The starting design was a helical minibinder of 94 residues, set against an 8-oxo-dGTP diphosphatase from Sphingomonadaceae.

Target sequence: MLVVAAALIDTNNAILIQQCPKHKPLAGLWEFPGGKVEAGECCRVALCRELAEELGIRVEPGSLEEFSFVTGVTNDGKPLVLLLYCCRVWRGEVSAMDADALAWVPADQLTNYPLAPLDVPLAERLALLFR

Starting design: MDLRERFREALREFREEGGSDSEEVLREILEEIADELSEYIDEEEARRLIDFLLDYFFGEEGEDGPPEDEESIREVVDVFEDAVNMLFARARRQ

In silico complex, binder last:
């Protein structure tokens, strides 16, 4: 399973995380916005589609910046890769179109939130990058 | 030798030719990248990423076989380019 996500970074260097909705796996945990890459879709296009669906924003694929990745397994034991991009430029207002809540969090405070397991090492790397 | 340059050349060759010969060239250079970067990042995780992507696009999962049309080939090239850039970015931050 190939997954893409974005660390949206605002002008104060705060990073957006979203709370998983109650009807989904990992309900109540926080994560970077994103989703599965669909058949026939490259990673950047998939991420832009997910950001439009989940947050209502428009992002150009070329404005995404490669950051880091994690490897894992799905609940049924299949291989999983999560690619994280940084994103500083978007059009529109960020809104919670699917998530239960949104939070803008300084990078060094991300791990104070109950993050989804695969997002934890990514948050730690973001904290190191910004200070 | 610049591994990034060799990787970009292997991707260009894959884009132009496709097929199992080009896939094997990509596999070889990707394994070399993992080996070279092992001093800076966890080699096992780098190899897991590379093995995942090779299986995702060229393996039996999905049962599609190697991509042959121009759009599918571009998809492979774009994903591998981003993933390898993330490998080098992690190595640089170590």
């Amino acid at each position: 399973m190939l997954v893409v996500a974005a660390a949206l970074i605002d002008t104060n260097n705060a990073i957006l995380i979203q709370q998983c909705p109650k009807h989904k796996p990992l309900a109540g945990l926080w994560e970077f916005p994103g989703g599965k890459v669909e058949a026939g879709e490259c990673c950047r296009v998939a991420l832009c589609r997910e950001l439009a669906e989940e947050l209502g924003i428009r992002v150009e694929p070329g404005s995404l910046e490669e950051f880091s990745f994690v490897t894992g397994v799905t609940n049924d034991g299949k291989p999983l890769v999560l690619l994280l991009y940084c994103c500083r430029v978007w059009r529109g207002e960020v809104s919670a179109m699917d998530a239960d809540a949104l939070a803008w969090v300084p990078a060094d405070q991300l791990t104070n939130y109950p993050l989804a397991p695969l997002d934890v090492p990514l948050a730690e790397r973001l904290a190191l990058l910004f200070r | 030798m610049d591994l990034r340059e060799r990787f970009r050349e292997a991707l260009r060759e894959f884009r132009e030719e496709g097929g199992s010969d080009s896939e094997e060239v990509l596999r070889e250079i990707l394994e070399e990248i993992a080996d070279e970067l092992s001093e800076y990042i966890d080699e096992e995780e780098a190899r897991r990423l590379i093995d995942f992507l090779l299986d995702y696009f060229f393996g039996e999962e999905g049962e599609d076989g190697p991509p042959e049309d121009e759009e599918s080939i571009r998809e492979v090239v774009d994903v591998f380019e981003d993933a390898v850039n993330m490998l080098f970015a992690r190595a640089r931050r170590q």

All structures and binding outcomes here were computed from predicted complexes, and none was measured.

The binder laid its third and fourth helices across a set of target strands. On the third, Glu45 and Arg48 hydrogen-bonded to target Thr71, while Leu49, Phe52 and Tyr56 covered a nonpolar patch that included target Leu2, Phe69 and Val81. On the fourth, Asp82 paired with target Arg44 and Tyr85, Met86 and Leu87 rested against target Phe69, and Arg90 and Arg93 reached the backbone of that strand. Each round mutated the parent sequence, meaning the best binder found up to that point.

In round 1, the sequence containing Arg48 to His and Glu75 to Tyr was predicted to bind about as tightly as the parent sequence. His48 still touched target Thr71 but made no hydrogen bond to it. Tyr75 kept contact with target Gly40 while giving up Glu41 and Cys42, and binder Glu45 lost its bond to the Thr71 backbone. These losses appeared tolerable, though neither mutation was kept.

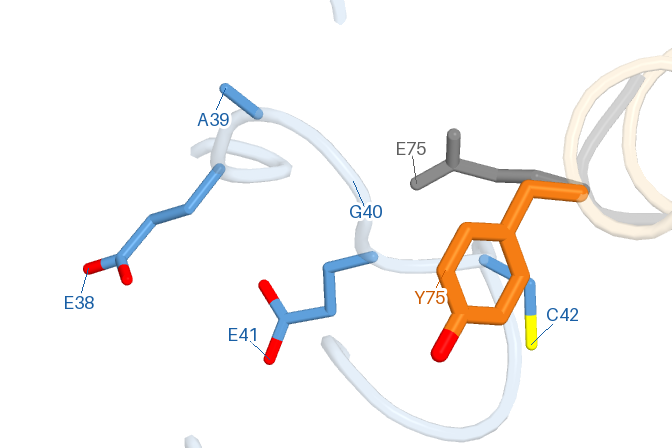
Glu75 to Tyr beside target residues Glu38 to Cys42, with the old side chain in gray, the new one in orange and the target in blue. Here and below, any dashes link polar atoms that lie close in one sampled model; the discussion ignores those that don't recur across predictions.

Round 2 changed Arg48 to Ile, which, if tested, should come out level with the parent sequence. Isoleucine lay against target Thr71 without the arginine's hydrogen bond. Together with the histidine result, this suggested that the bond added little. Arg48 stayed.

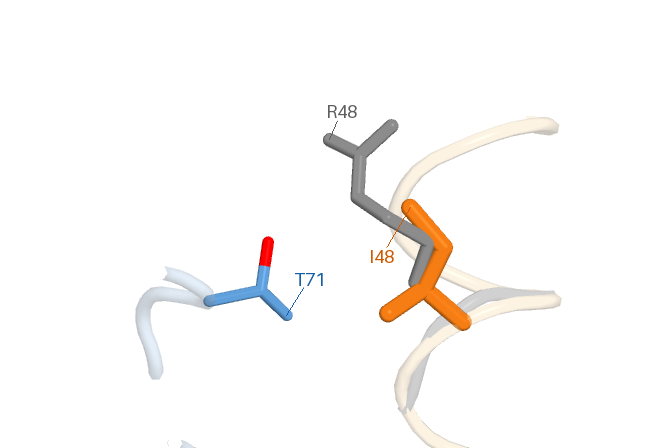
Arg48 to Ile next to target Thr71.

Round 3 put Tyr56 to Leu and Asp82 to Arg in the binder, giving what was likely a far poorer binder than the parent sequence. No reliable bound arrangement emerged. Tyr56 had touched target Leu2, and Asp82 had formed a salt bridge with target Arg44. An arginine there could repel its former partner, but the effects of the two mutations could not be separated.

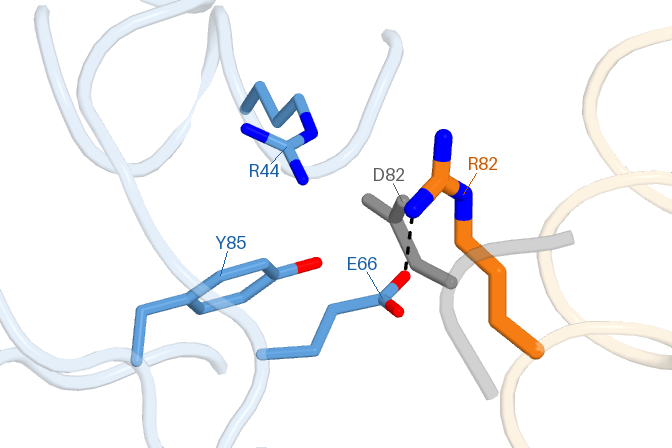
Asp82 to Arg, with target Arg44, Glu66 and Tyr85.

The round 4 sequence, containing only Asp82 to Val, was predicted to bind much more loosely. Again the model could not place the binder with confidence. Valine can make neither the salt bridge to target Arg44 nor the hydrogen bond to target Tyr85. Those interactions apparently outweighed any cost of holding an aspartate near the negatively charged target Glu66.

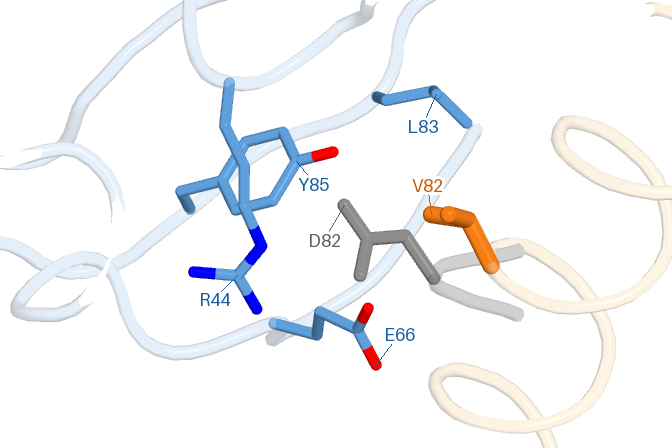
Asp82 to Val among target Arg44, Glu66, Leu83 and Tyr85.

Round 5 combined Phe52 to Met with Glu61 to Ile, a pair expected to fall far behind the parent sequence. The predicted complex was too uncertain to read. Phe52 had nestled among target Met1, Leu2, Pro79, Leu80 and Val81, whereas Glu61 sat in a loop with no consistent target contact. Losing the broad, rigid ring was the more plausible cause, although the loop mutation could also have mattered.

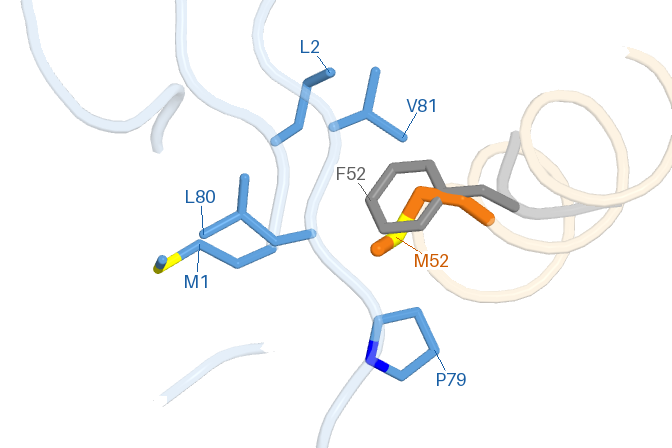
Phe52 to Met, with target Met1, Leu2, Pro79, Leu80 and Val81.

Round 6 introduced Ala89 to Val, which likely made a better binder than the parent sequence. On the fourth helix, alanine had only grazed target Phe67. Valine packed against the ring, and binder Met86 gained contact with it too. Binder Arg90 and Arg93 lost their hydrogen bonds to the target backbone, so filling this nonpolar gap seemed to be worth more than those bonds. Val89 was carried forward.

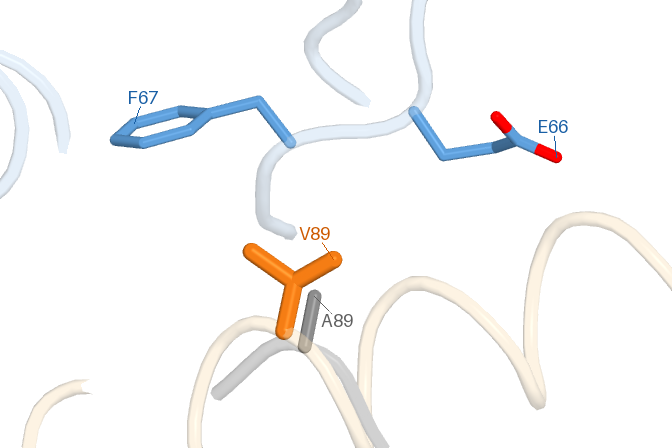
Ala89 to Val beside target Glu66 and Phe67.

In round 7, the sequence containing Glu45 to Gln bound more loosely in the prediction. In the new parent sequence, Glu45 touched target Phe69 and Thr71, hydrogen-bonded to the Thr71 backbone and formed a salt bridge with target Arg125. Glutamine retained only the Phe69 contact, and binder Arg48 also lost its bond to Thr71. Since the two side chains are nearly the same size, the carboxylate was probably what organized this polar cluster.

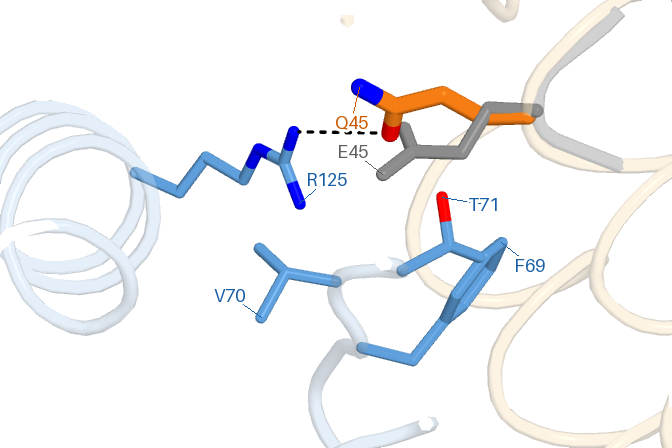
Glu45 to Gln, with target Phe69, Val70, Thr71 and Arg125.

Round 8 changed Arg93 to Leu, which should come out ahead of the parent sequence if tested. Near the end of the fourth helix, the arginine had by now been touching only target Leu129. Leucine settled among target Phe67, Arg125, Leu128 and Leu129, and its backbone hydrogen-bonded to target Arg131. A nonpolar side chain plausibly suited this largely greasy site, and it also removed a positive charge from the neighborhood of the target's arginines. Leu93 joined the parent sequence.

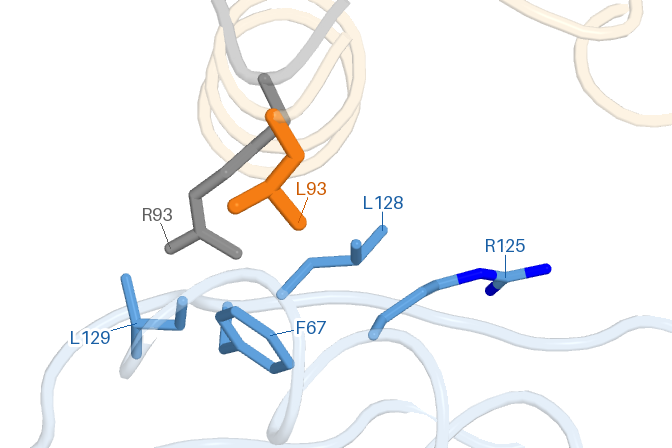
Arg93 to Leu among target Phe67, Arg125, Leu128 and Leu129.

Round 9 paired Asp82 to Val with Met86 to His, likely yielding a much poorer binder. Val82 touched target Leu83 and Tyr85 but lacked the aspartate's polar bonds. Met86 had stretched from the target's Glu66 to Phe69 strand across to Leu83 and Tyr85, while histidine reached only Ser68 and Phe69. Valine alone had already been very damaging in round 4, so the histidine's share of the loss remained unknown.

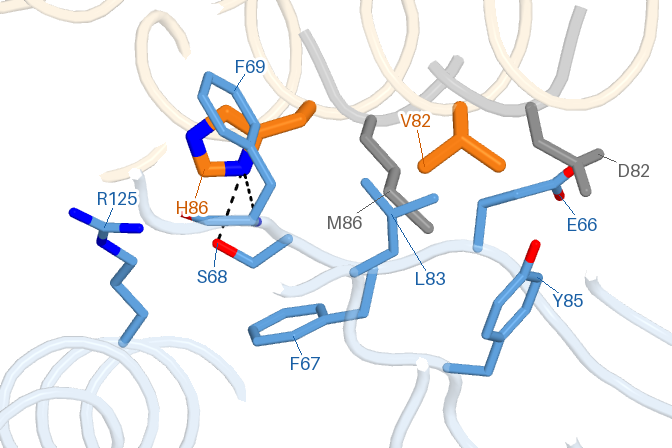
Met86 to His and Asp82 to Val, with target Glu66 through Phe69, Leu83, Tyr85 and Arg125.

The round 10 sequence, containing Glu45 to Leu and Leu93 to Asp, was predicted to bind more loosely than the parent sequence. Leu45 stayed against target Phe69 and Thr71, but the glutamate's side-chain and backbone bonds to Thr71 were gone, as was its salt bridge to target Arg125. Asp93 left the site that leucine had filled and merely brushed Arg125. Either mutation could have contributed.

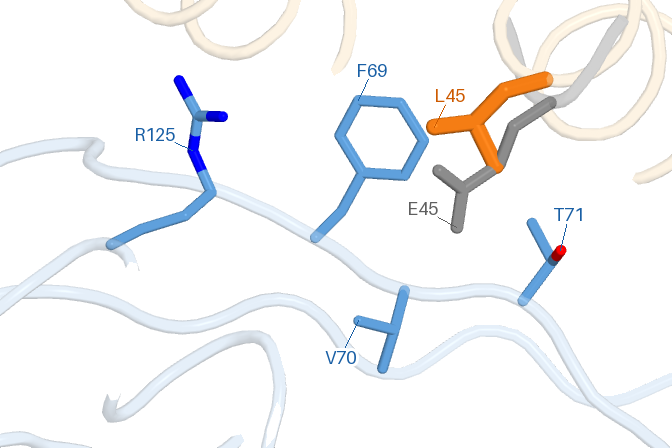
Glu45 to Leu near target Phe69, Val70, Thr71 and Arg125.

Round 11 tried Asp82 to Met, which would be expected to land far behind the parent sequence. Methionine touched target Glu66 and Leu83 but lost Arg44 and Tyr85, and binder Leu93 slipped away from target Leu129. A long, flexible nonpolar side chain thus did not rescue the position, supporting the view that it needed a charged hydrogen-bond acceptor.

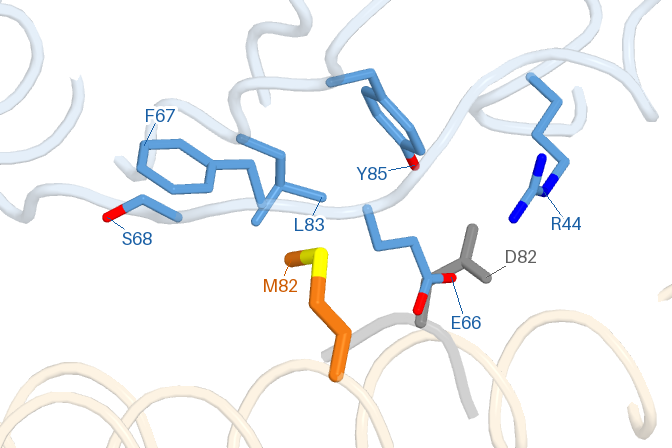
Asp82 to Met, with target Arg44, Glu66, Phe67, Ser68, Leu83 and Tyr85.

Round 12 took Glu45 to Leu on its own, and the result was likely a poorer binder. Leucine again preserved the packing on target Phe69 and Thr71 without the polar bonds, and binder Arg48 lost its hydrogen bond to Thr71. This mutation was therefore harmful even with Leu93 intact. As with glutamine, a neutral side chain seemed unable to stand in for the carboxylate.

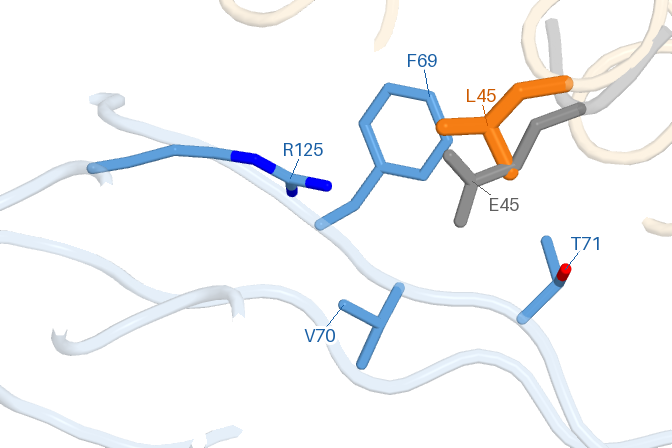
Glu45 to Leu as a single mutation, with target Phe69, Val70, Thr71 and Arg125.

In round 13, the sequence containing Glu75 to Asp bound with essentially unchanged predicted tightness. The shorter side chain kept target Cys42 and let go of Gly40. In keeping with round 1, contact with this target loop appeared to contribute little, and Glu75 remained.

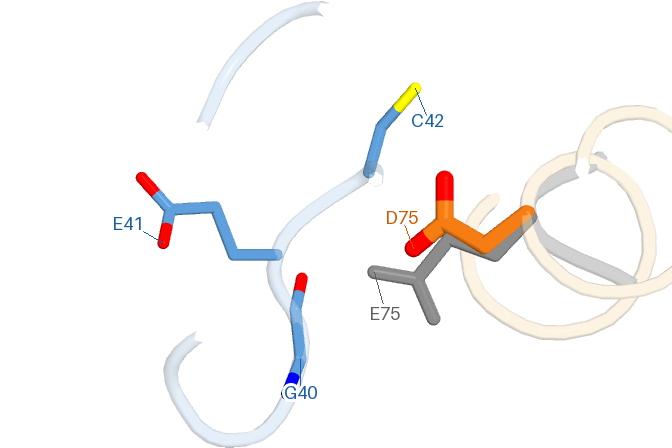
Glu75 to Asp beside target Gly40, Glu41 and Cys42.

Round 14 combined Leu49 to Met with Glu71 to Tyr, which should trail the parent sequence if tested. Leu49 had bridged target Phe69 and Val81, but methionine touched only Phe69, and binder Arg48 no longer packed against target Thr71. Binder Glu71 had been in marginal contact with target Gly40, and the tyrosine found no stable partner. The lost Val81 contact offered the readier explanation, though the methionine was never tried alone.

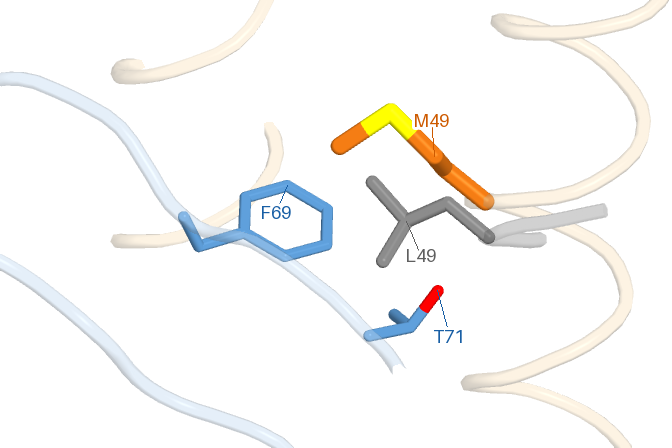
Leu49 to Met near target Phe69 and Thr71, with the old binder overlaid on the new pose.

Round 15 placed Leu49 to Trp in the binder, likely leaving it poorer than the parent sequence. Tryptophan kept target Phe69 but exchanged Val81 for Thr71. Binder Ala83 gained contact with Phe69, while Glu45 lost both that ring and its salt bridge, and Arg48 lost its hydrogen bond. Both replacements at position 49 had missed Val81, suggesting that leucine's compact, branched shape fitted here better than extra length or bulk.

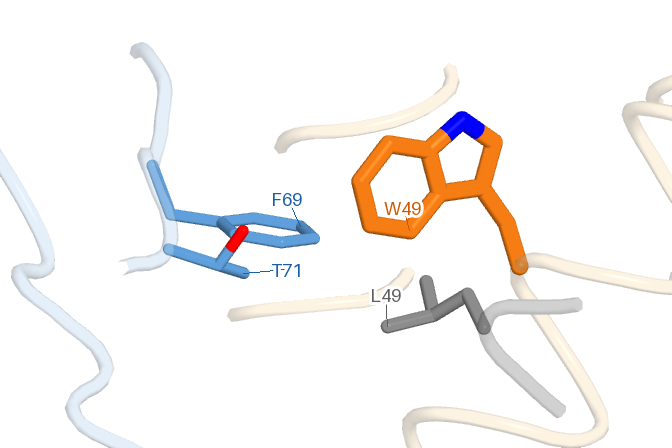
Leu49 to Trp near target Phe69 and Thr71, with the old binder overlaid on the new pose.

The round 16 sequence, containing Val76 to Ala and Arg90 to Trp, was predicted to bind more tightly. Position 76 had no regular target contact in either form. Arg90 had lain against target Phe69 and Arg125, bringing two positive charges together. Tryptophan kept both contacts without that repulsion, and its ring is well suited to aromatic and arginine neighbors. Binder Glu45 gained target Val70 and lost its salt bridge to Arg125, so that bridge was apparently dispensable here. The tryptophan was the likelier source of the gain, but it was not isolated, and both mutations were carried forward.

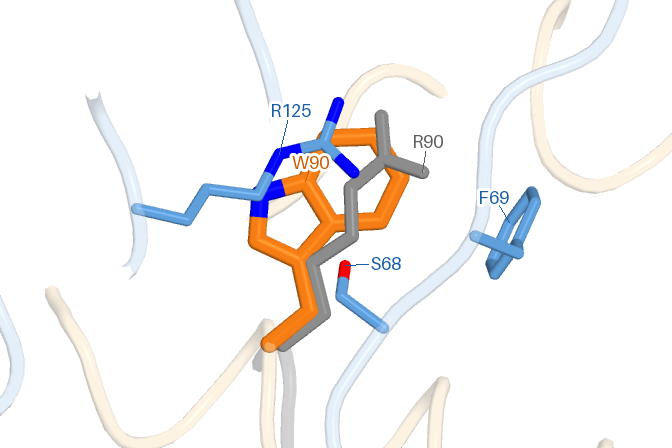
Arg90 to Trp, with target Ser68, Phe69 and Arg125.

Round 17 joined Ile29 to Val with Tyr56 to Phe, a combination expected to come out behind the parent sequence. Position 29, on the second helix, stayed away from the target. Tyr56 had touched only target Leu2, whereas phenylalanine also reached Pro79, Leu80 and Val81. Binder Phe52, Leu53 and Phe57 gained contacts as well, but Glu45 lost target Phe69, Val70 and its bond to the Thr71 backbone. The third helix seemed to have shifted, gaining packing at one end at the expense of the other.

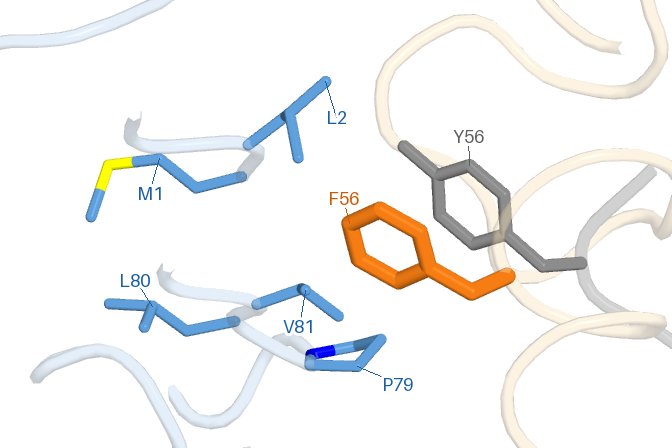
Tyr56 to Phe, with target Met1, Leu2, Pro79, Leu80 and Val81 and the old binder overlaid on the new pose.

Round 18 made Tyr56 to Phe alone, likely producing a far poorer binder than the parent sequence. The same contacts were gained and lost, which tied the rearrangement to removal of the tyrosine hydroxyl. That polar group may have kept the ring from sliding deeper into the nonpolar patch, and the added packing evidently did not compensate for the shift. The contacts did not explain why the loss was smaller with Val29 present.

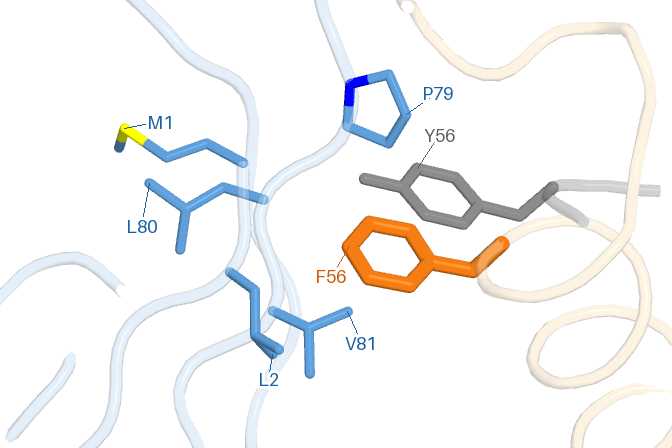
Tyr56 to Phe as a single mutation, with target Met1, Leu2, Pro79, Leu80 and Val81 and the old binder overlaid on the new pose.

In round 19, the sequence containing Asp78 to Glu was predicted to bind about as tightly as the parent sequence. The aspartate had made no lasting target contact. The longer glutamate reached target Arg44 but formed no salt bridge with it, which may be why it added nothing. It was not adopted.

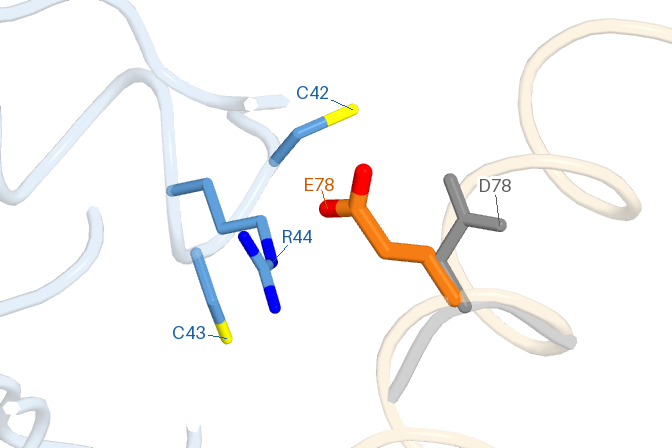
Asp78 to Glu beside target Cys42, Cys43 and Arg44.

The best design was the one from round 16, carrying Val76 to Ala, Ala89 to Val, Arg90 to Trp and Arg93 to Leu. Its interface was modelled with confidence, and it was predicted to bind far better than the starting design.

Final design: MDLRERFREALREFREEGGSDSEEVLREILEEIADELSEYIDEEEARRLIDFLLDYFFGEEGEDGPPEDEESIREAVDVFEDAVNMLFVWARLQ

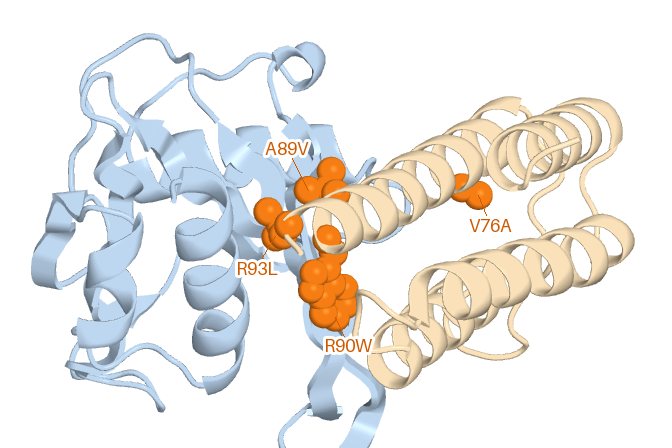
The whole final complex, with the target in pale blue, the binder in pale orange and the side chains that differ from the start as orange spheres.

For this target, the predictions favored a nonpolar interface held in place by two acidic binder residues. Asp82, facing target Arg44 and Tyr85, was the clearest requirement, since every design that replaced it fared far worse. Glu45, bonded to target Thr71, was preferred over both glutamine and leucine. On the third helix, the favored residues were a branched Leu49 between target Phe69 and Val81, and Tyr56, hydroxyl included, at target Leu2. An aromatic Phe52 and a long, nonpolar Met86 also looked worth keeping, although each was replaced only alongside another mutation.

The predicted gains came from making the end of the fourth helix more hydrophobic, with Val89 on target Phe67, Leu93 against target Leu128 and Leu129, and probably Trp90 by target Phe69 and Arg125. Binder positions 48, 75 and 78 tolerated the changes tried but offered no benefit. The predictions argued against removing either acidic anchor, placing charged side chains at position 93, enlarging position 49, or adding packing that pulled the third helix away from its existing contacts.